The binder covers a mostly helical surface on a bacterial MerR family transcriptional regulator, where aromatic and aliphatic side chains lie beside a cluster of acidic ones. The starting design is a 63-residue minibinder that meets this surface with its second and third helices.

Target sequence: MLYTIGDVSERTGLPAPTLRYYDKEGLLPFVNRGNGGIRKFQDTDLEWLRMIECLKASGLQIKDIKRYIDLCVQGDSTIEERRQMFYKQIERVKRDMQALQNTLDTLTYKCWYYDTAAALGSVAAVKEIPLGEMPEKIRKLKEKIEKTHCRSFRKCGEDKK

Starting binder sequence: MSRELRRLLRRMRRLFRRNGLPESVYELYARGLISYAESLGGDVTDEDLQRYFNLGVDVALSR

Predicted structure:
Amino acid sequence: MLYTIGDVSERTGLPAPTLRYYDKEGLLPFVNRGNGGIRKFQDTDLEWLRMIECLKASGLQIKDIKRYIDLCVQGDSTIEERRQMFYKQIERVKRDMQALQNTLDTLTYKCWYYDTAAALGSVAAVKEIPLGEMPEKIRKLKEKIEKTHCRSFRKCGEDKK
Amino acid sequence: MSRELRRLLRRMRRLFRRNGLPESVYELYARGLISYAESLGGDVTDEDLQRYFNLGVDVALSR
Repeated sequence: MLYTIGDVSERTGLPAPTLRYYDKEGLLPFVNRGNGGIRKFQDTDLEWLRMIECLKASGLQIKDIKRYIDLCVQGDSTIEERRQMFYKQIERVKRDMQALQNTLDTLTYKCWYYDTAAALGSVAAVKEIPLGEMPEKIRKLKEKIEKTHCRSFRKCGEDKK
Repeated sequence: MSRELRRLLRRMRRLFRRNGLPESVYELYARGLISYAESLGGDVTDEDLQRYFNLGVDVALSR
């Protein structure tokens, strides 16, 4: 079964410019141009595209995906390099998860702050709440957020007295 | 059909069967390999066929 780029775009939801870009970057090494130079896709090209999209969703950049495909076409001799690519990506994703958790903590504190300000009718009233009267979860978040900001902004000199 | 293409198709079928993939999956990837082999007026080299096979096996087995 042969598909035009328009057929593939409709079936996959990927814009035609994206498909052309993937081909240009070497991610579709087996897409051929039939008579007249028109790209013709096979059912297996849809399998390659699914793999590409999965790798993108996993946070790999286009050049990493090309390298991965280049390694796959070489066969089993490249398994170790492919293995290391994914272990490296897991560590990057773990760092991103920590950054998102820090963001969630800040937002959770802000939600409590403005819920409380709305209930009390002023932000000044919230600022007067002693730490011991805050819910324990909120007090711990405030402490954690302050420690995170200190690490981020006081890394090299701001911790001086 | 070239000797190399027949060899790769037999190897692909054995690998997919050993790994519990349905015959329909083999047929999908086999059609792709055959169609690729016939592309470009049949100027596809044995090395090109092997490269196609390698990617196909990896993608299919990691499904």

Every structure and binding effect here is a computed prediction, not an experimental finding. Each variant is made from the template, meaning the best design so far, and compared with it. Target residues are always marked as such; all others are the binder's.

Q: Leu28 rests on target Asp43, Asp48 grazes target Phe30, and Tyr52 lies against target Phe30 and Trp48 while hydrogen-bonding to target Thr44. Is binding enhanced by Leu28→Ile + Asp48→His + Tyr52→Phe?

A: No, predicted binding is greatly diminished, and no reliable bound arrangement emerges. Losing the tyrosine hydroxyl may matter, but the three replacements cannot be separated.

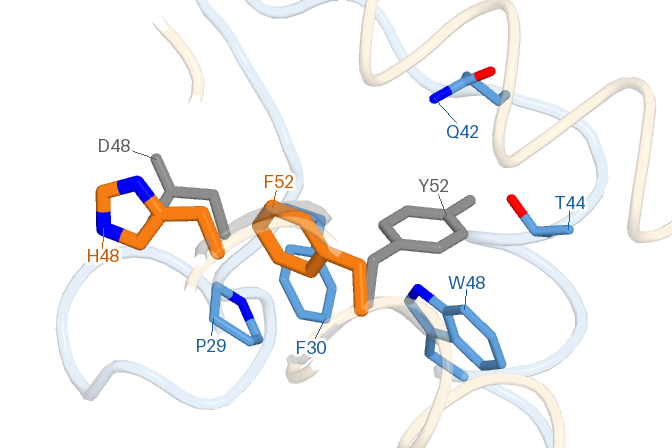
Tyr52→Phe and Asp48→His laid onto the template's pose near target Phe30, Thr44 and Trp48, with old side chains gray, new ones orange and target residues blue. The close-ups each come from a single predicted structure, whose polar contacts are dashed; a bond that most other predictions lack is treated as absent in the text.

Q: Leu28, in the second helix, touches target Asp43. Is binding diminished in the Leu28→Met variant?

A: No; it is predicted to be greatly enhanced, and this becomes the template. Met28 keeps that contact and adds target Glu47. Its longer, flexible chain probably suits the carbon portions of both acidic side chains.

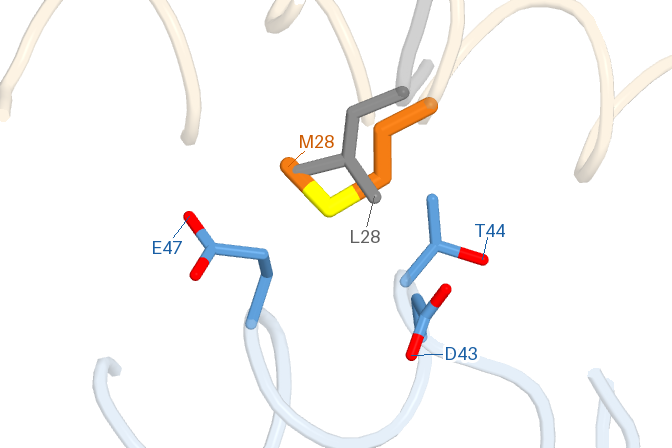
Leu28→Met beside target Asp43, Thr44 and Glu47.

Q: Ser35, further along that helix, hydrogen-bonds to target Gln42. Is Ser35→Arg a gain-of-affinity replacement?

A: No, it sharply reduces predicted affinity, leaving the binder's placement uncertain. Arginine may be too bulky for a spot where a small hydroxyl makes a close hydrogen bond.

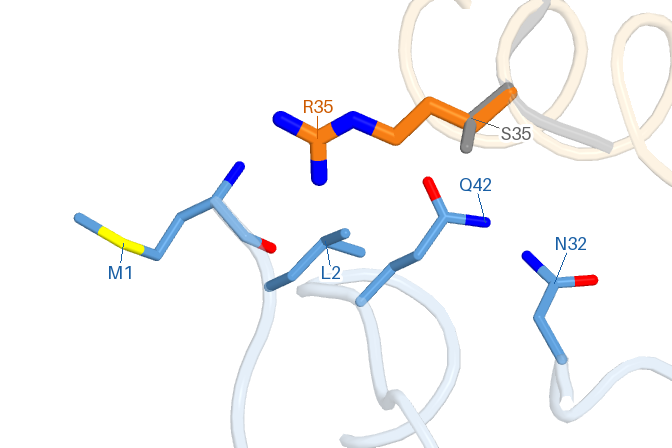
Ser35→Arg superimposed on the template's pose near target Asn32 and Gln42.

Q: Ser35 bonds to target Gln42, and the terminal Arg63 forms a salt bridge with target Glu47 near the like-charged target Arg50. What is your call on Ser35→Gln + Arg63→Asn: keep, cut, or indifferent?

A: Cut; modelled binding worsens greatly. The binder shifts, Gln35 touches target Gln42 without the hydrogen bond, and Asn63 has no lasting partner. Tyr29 also loses its hydrogen bond to target Glu47. These losses apparently outweigh any relief from charge repulsion.

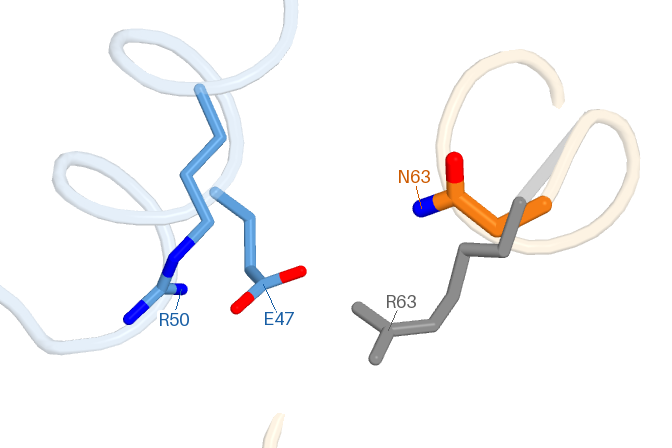
Arg63→Asn with target Glu47 and Arg50.

Q: Tyr29 sits against target Thr44, Glu47 and Trp48, hydrogen-bonding to the glutamate, while Gly56 just reaches target Trp48. Is Tyr29→Arg + Gly56→Ile an improvement or a regression over the template?

A: A large predicted regression, with no dependable pose. Although arginine complements the nearby acids, it may be a poor substitute for the ring's packing, or isoleucine may crowd the interface.

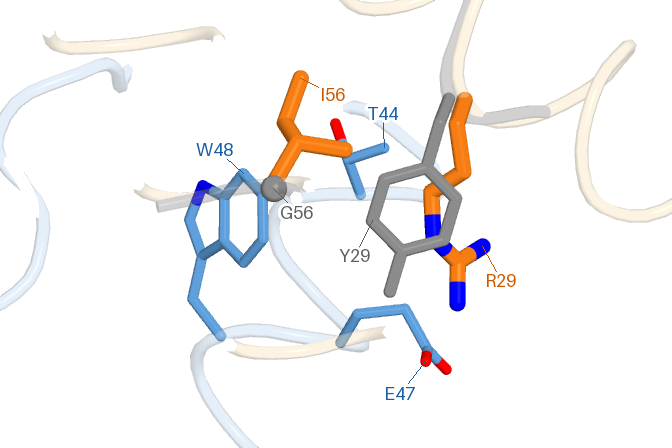
Tyr29→Arg and Gly56→Ile laid onto the template's pose by target Thr44, Glu47 and Trp48.

Q: Gly32, in the second helix, hydrogen-bonds through its backbone to target Gln42. Is binding enhanced by Gly32→Lys?

A: No, computed binding is much diminished. Lys32 touches target Phe30, Gln42, Thr44 and Trp48, hydrogen-bonds to target Gln42 and the target Phe30 backbone, and forms a salt bridge with target Asp45. Met28 and Leu55 gain contacts too. However, Tyr29 loses its bond to target Glu47 and its contact with target Trp48, and Ser39 loses its bond to target Asn32. Making room for lysine seems to cost more than its contacts repay.

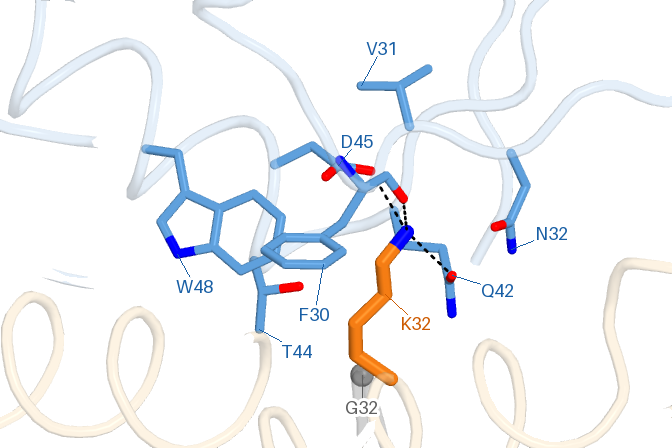
Gly32→Lys among target Phe30, Gln42, Thr44, Asp45 and Trp48.

Q: Met28 spans target Asp43 and Glu47, and Arg51 in the third helix leans on target Val73. Is binding diminished in the Met28→Asn + Arg51→Ser variant?

A: Yes, greatly diminished in the prediction. Both shorter side chains only skim the target, and Tyr29 no longer bonds to target Glu47. Lost reach is a plausible cause at either position.

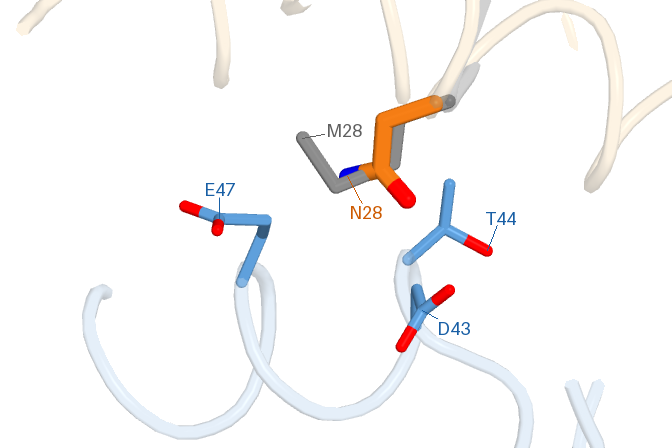
Met28→Asn near target Asp43, Thr44 and Glu47.

Q: Tyr29 contacts target Thr44, Glu47 and Trp48, and Gly32 bonds to target Gln42. Asn54 hydrogen-bonds to the target Val73 backbone and touches target Val73 and Gly75. Does Tyr29→Arg + Gly32→Met + Asn54→Leu bring a gain of affinity?

A: No, expected affinity falls steeply, and the binder cannot be placed reliably. Removing two side-chain hydrogen bonds and adding bulk at position 32 could each contribute.

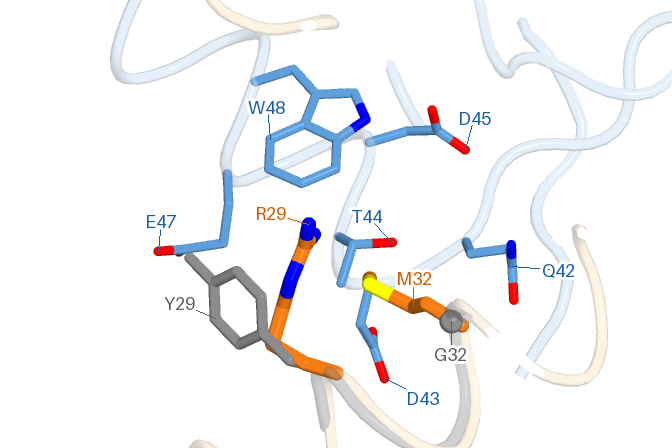
Tyr29→Arg and Gly32→Met overlaid on the template's pose near target Gln42, Thr44, Glu47 and Trp48.

Q: Arg51 touches target Val73, Val59 nestles against target Glu47, Trp48 and Met51, and Arg63 pairs with target Glu47. Give me a call on Arg51→Met + Val59→Ala + Arg63→Leu: keep, cut, or indifferent?

A: Cut; predicted binding is far worse. The binder's Met51 meets target Phe30 and Val73, and Leu63 finds target Cys54, but Ala59 makes only faint contact. Target Glu47 loses both the salt bridge and its bond from Tyr29, which the new nonpolar contacts probably cannot make up for.

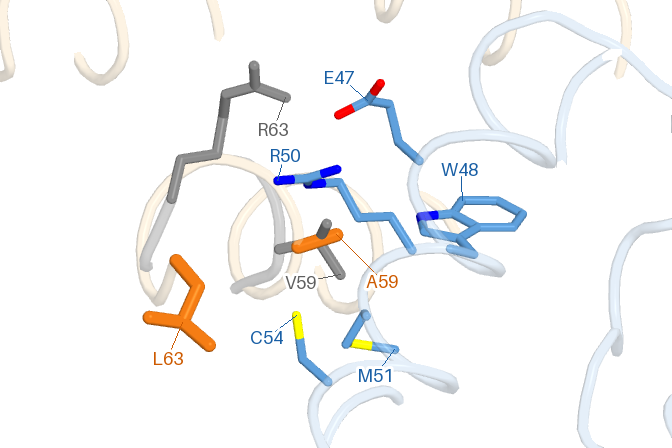
Val59→Ala and Arg63→Leu with target Glu47, Trp48, Met51 and Cys54.

Q: In the third helix, Asp48 has no stable contact, Leu55 lies on target Phe30, Trp48 and Met51, and Gly56 grazes target Trp48. Is Asp48→Lys + Leu55→Phe + Gly56→Leu an improvement or a regression?

A: A predicted improvement, and all three replacements enter the template. Phe55 contacts target Phe30, Trp48 and Ile69, Leu56 reaches target Thr44, and Lys48 stays unengaged. Ser35 gains a hydrogen bond to target Asn32 and Ser39 settles against it, although Tyr29, Tyr52 and Val59 lose contact with target Trp48. The larger nonpolar side chains plausibly fill the interface better, but none can be credited alone.

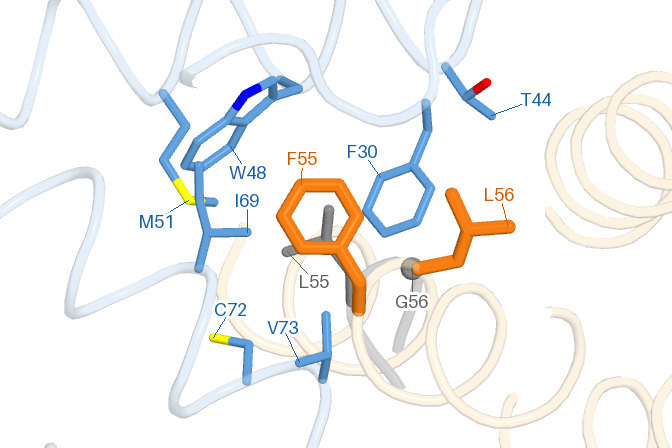
Leu55→Phe and Gly56→Leu against target Phe30, Thr44, Trp48 and Ile69.

Q: Asp58 hydrogen-bonds to target Tyr68, touches target Cys72 and forms a salt bridge with target Arg82, while Ser62 brushes target Met51 and Tyr68. Is binding enhanced by Asp58→Glu + Ser62→Gln?

A: Yes, modelled binding is enhanced, and both are carried forward. Glu58 keeps the same partners, Gln62 rests on target Met51 and hydrogen-bonds to target Tyr68, and Val59 regains target Trp48. Longer side chains seem to bridge the gap better at this end of the third helix.

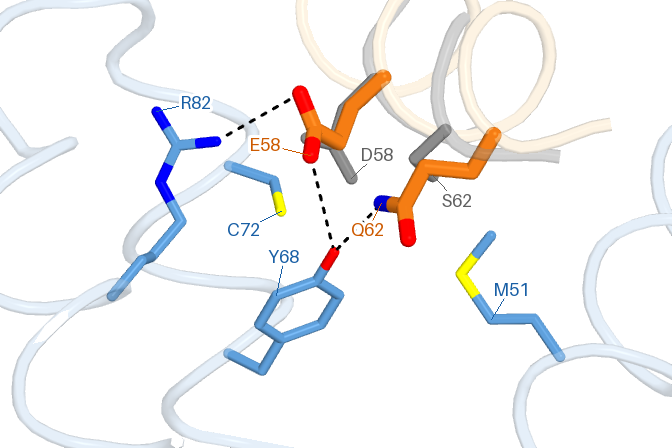
Asp58→Glu and Ser62→Gln with target Met51, Tyr68, Cys72 and Arg82.

Q: Met28 covers target Asp43 and Glu47, Arg31 skims target Met1, Gln42 and Asp43, and Gly32 bonds to target Gln42. Is binding diminished in the Met28→Ser + Arg31→Met + Gly32→Ala variant?

A: Yes, predicted binding is diminished. Ser28 and Met31 hardly reach the target, while Ala32 meets target Thr44. The hydrogen bonds from Ser35 to target Gln42 and from Tyr52 to target Thr44 disappear, as does Ser39's packing against target Asn32. Lost methionine contacts, the added methyl at position 32, or both may be responsible.

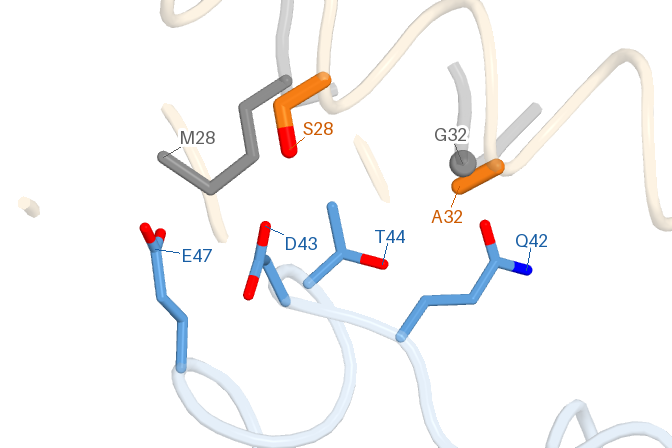
Met28→Ser and Gly32→Ala beside target Gln42, Asp43, Thr44 and Glu47.

Q: Tyr36 and Tyr52 touch target Phe30, Tyr52 also bonds to target Thr44, and Glu58 engages target Tyr68, Cys72 and Arg82. Is Tyr36→Phe + Tyr52→Phe + Glu58→Asp a gain-of-affinity combination?

A: No, it greatly reduces computed affinity and yields no trustworthy pose. Both rings remain, so the missing hydroxyls or the shorter acid presumably matter, conservative as these replacements look.

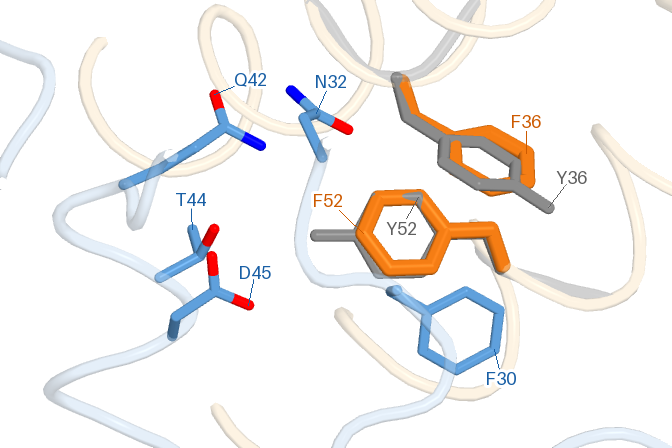
Tyr52→Phe and Tyr36→Phe laid onto the template's pose near target Phe30, Asn32 and Thr44.

Q: Ser39 touches and hydrogen-bonds to target Asn32, and Phe55 sits among target Phe30, Trp48 and Ile69. Your call on Ser39→Gly + Phe55→Gln: keep, cut, or indifferent?

A: Cut; binding is expected to worsen greatly. Neither new residue holds a contact, Tyr29 stops packing against target Glu47, and Ser35 loses its bond to target Gln42. A polar amide likely suits the hydrophobic patch poorly, while glycine removes a hydroxyl and may loosen the helix.

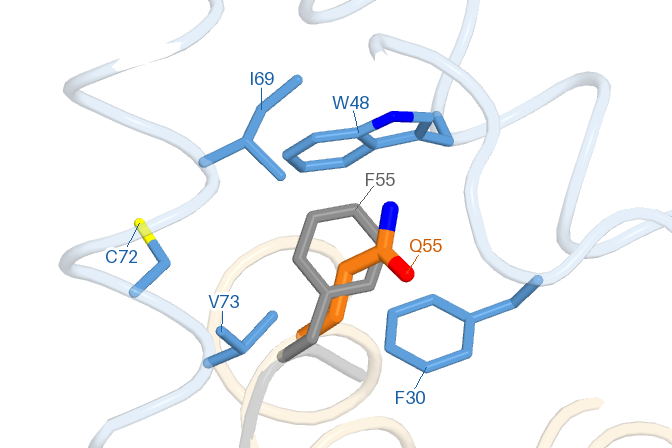
Phe55→Gln near target Phe30, Trp48 and Ile69.

Q: Arg51 leans on target Val73. In terms of binding, is Arg51→Met alone an improvement or a regression?

A: Neither; it is predicted to perform on par, and the template keeps arginine. Methionine makes the same contact, suggesting that the charge matters little. The earlier decline involving this replacement therefore more likely came from positions 59 and 63, though the template has since changed.

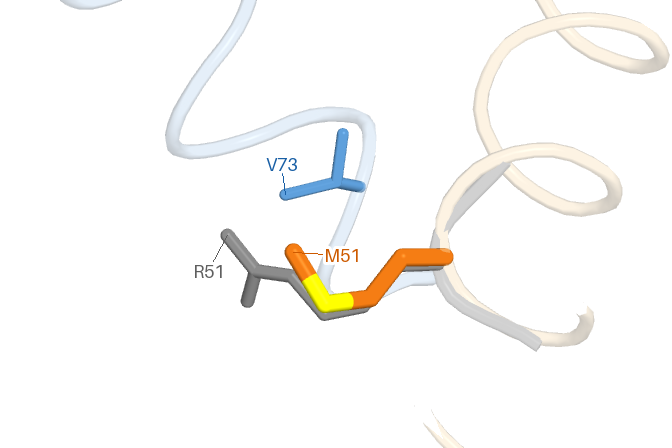
Arg51→Met beside target Val73.

Q: Met28 lies along target Asp43 and Glu47, and Glu58 meets target Tyr68, Cys72 and Arg82. Is binding enhanced by Met28→Ile + Glu58→Asp?

A: No, it is diminished in the model. Ile28 retains only target Asp43, whereas Asp58 keeps the glutamate's partners. That points toward lost reach at position 28, without excluding a cost from the shorter acid.

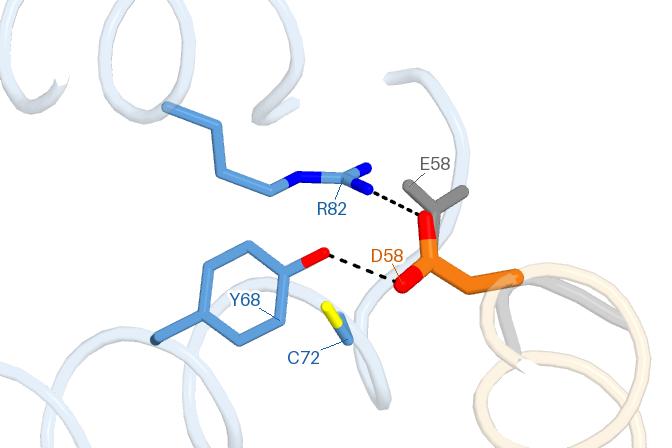
Glu58→Asp with target Tyr68, Cys72 and Arg82.

Q: Tyr52 rests on target Phe30 and hydrogen-bonds to target Thr44. Is binding diminished in the Tyr52→Glu variant?

A: Yes, predicted binding is greatly diminished, and no convincing complex emerges. Glutamate removes the ring and would bring negative charge near target Asp45, both probably unfavorable.

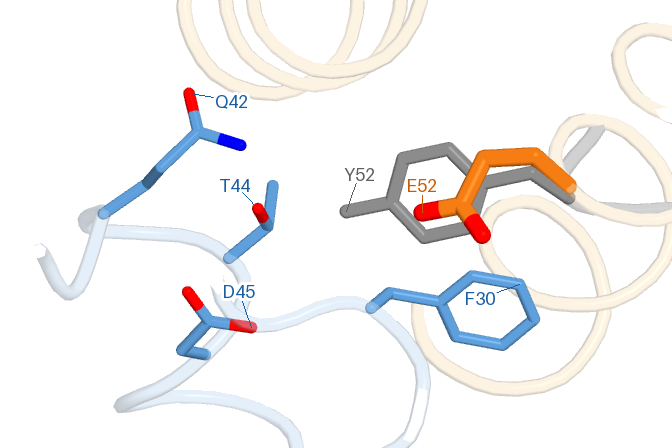
Tyr52→Glu superimposed on the template's pose near target Phe30, Gln42, Thr44 and Asp45.

The best design overall carries Leu28→Met + Asp48→Lys + Leu55→Phe + Gly56→Leu + Asp58→Glu + Ser62→Gln. It is predicted to bind far better than the start, and its interface is modelled with confidence.

Final binder sequence: MSRELRRLLRRMRRLFRRNGLPESVYEMYARGLISYAESLGGDVTDEKLQRYFNFLVEVALQR

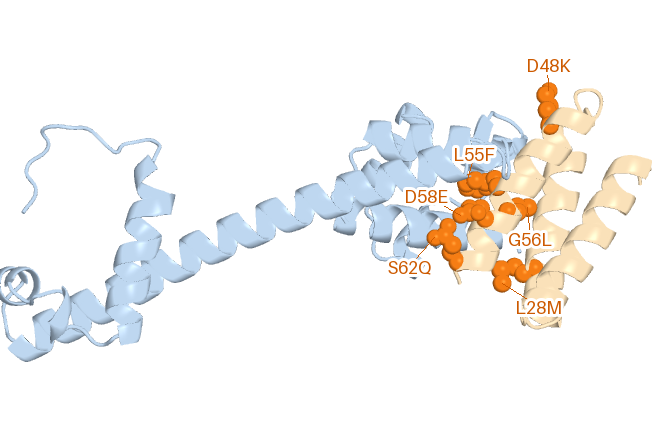
The whole final complex, with the target pale blue, the binder pale orange and side chains that differ from the start as orange spheres.

What, then, does this target want? At the center, the predictions favor aromatic and nonpolar side chains around target Phe30 and Trp48: Tyr36, Tyr52, Phe55 and Val59, with Leu56 and the Tyr52 hydroxyl meeting target Thr44. Around target Glu47, they favor a long, flexible Met28, the clearest single gain, together with the ring and hydroxyl of Tyr29 and the positive charge of Arg63.

At the edges, they favor polar groups of suitable length. Small residues, Gly32, Ser35 and Ser39, serve target Gln42 and Asn32, and Asn54 bonds to the target Val73 backbone. The longer Glu58 and Gln62 reach target Tyr68, with the acid also pairing with target Arg82. Position 51 accepts arginine or methionine.

The predictions disfavor long, positive side chains at positions 32 and 35 and an acid at 52. On the weaker evidence of combined replacements, they also disfavor shortening positions 28 and 59, making 55 polar, and giving up Tyr29, Arg63 or the Tyr52 hydroxyl. Extra contacts offer no assurance of better predicted binding when they displace existing hydrogen bonds.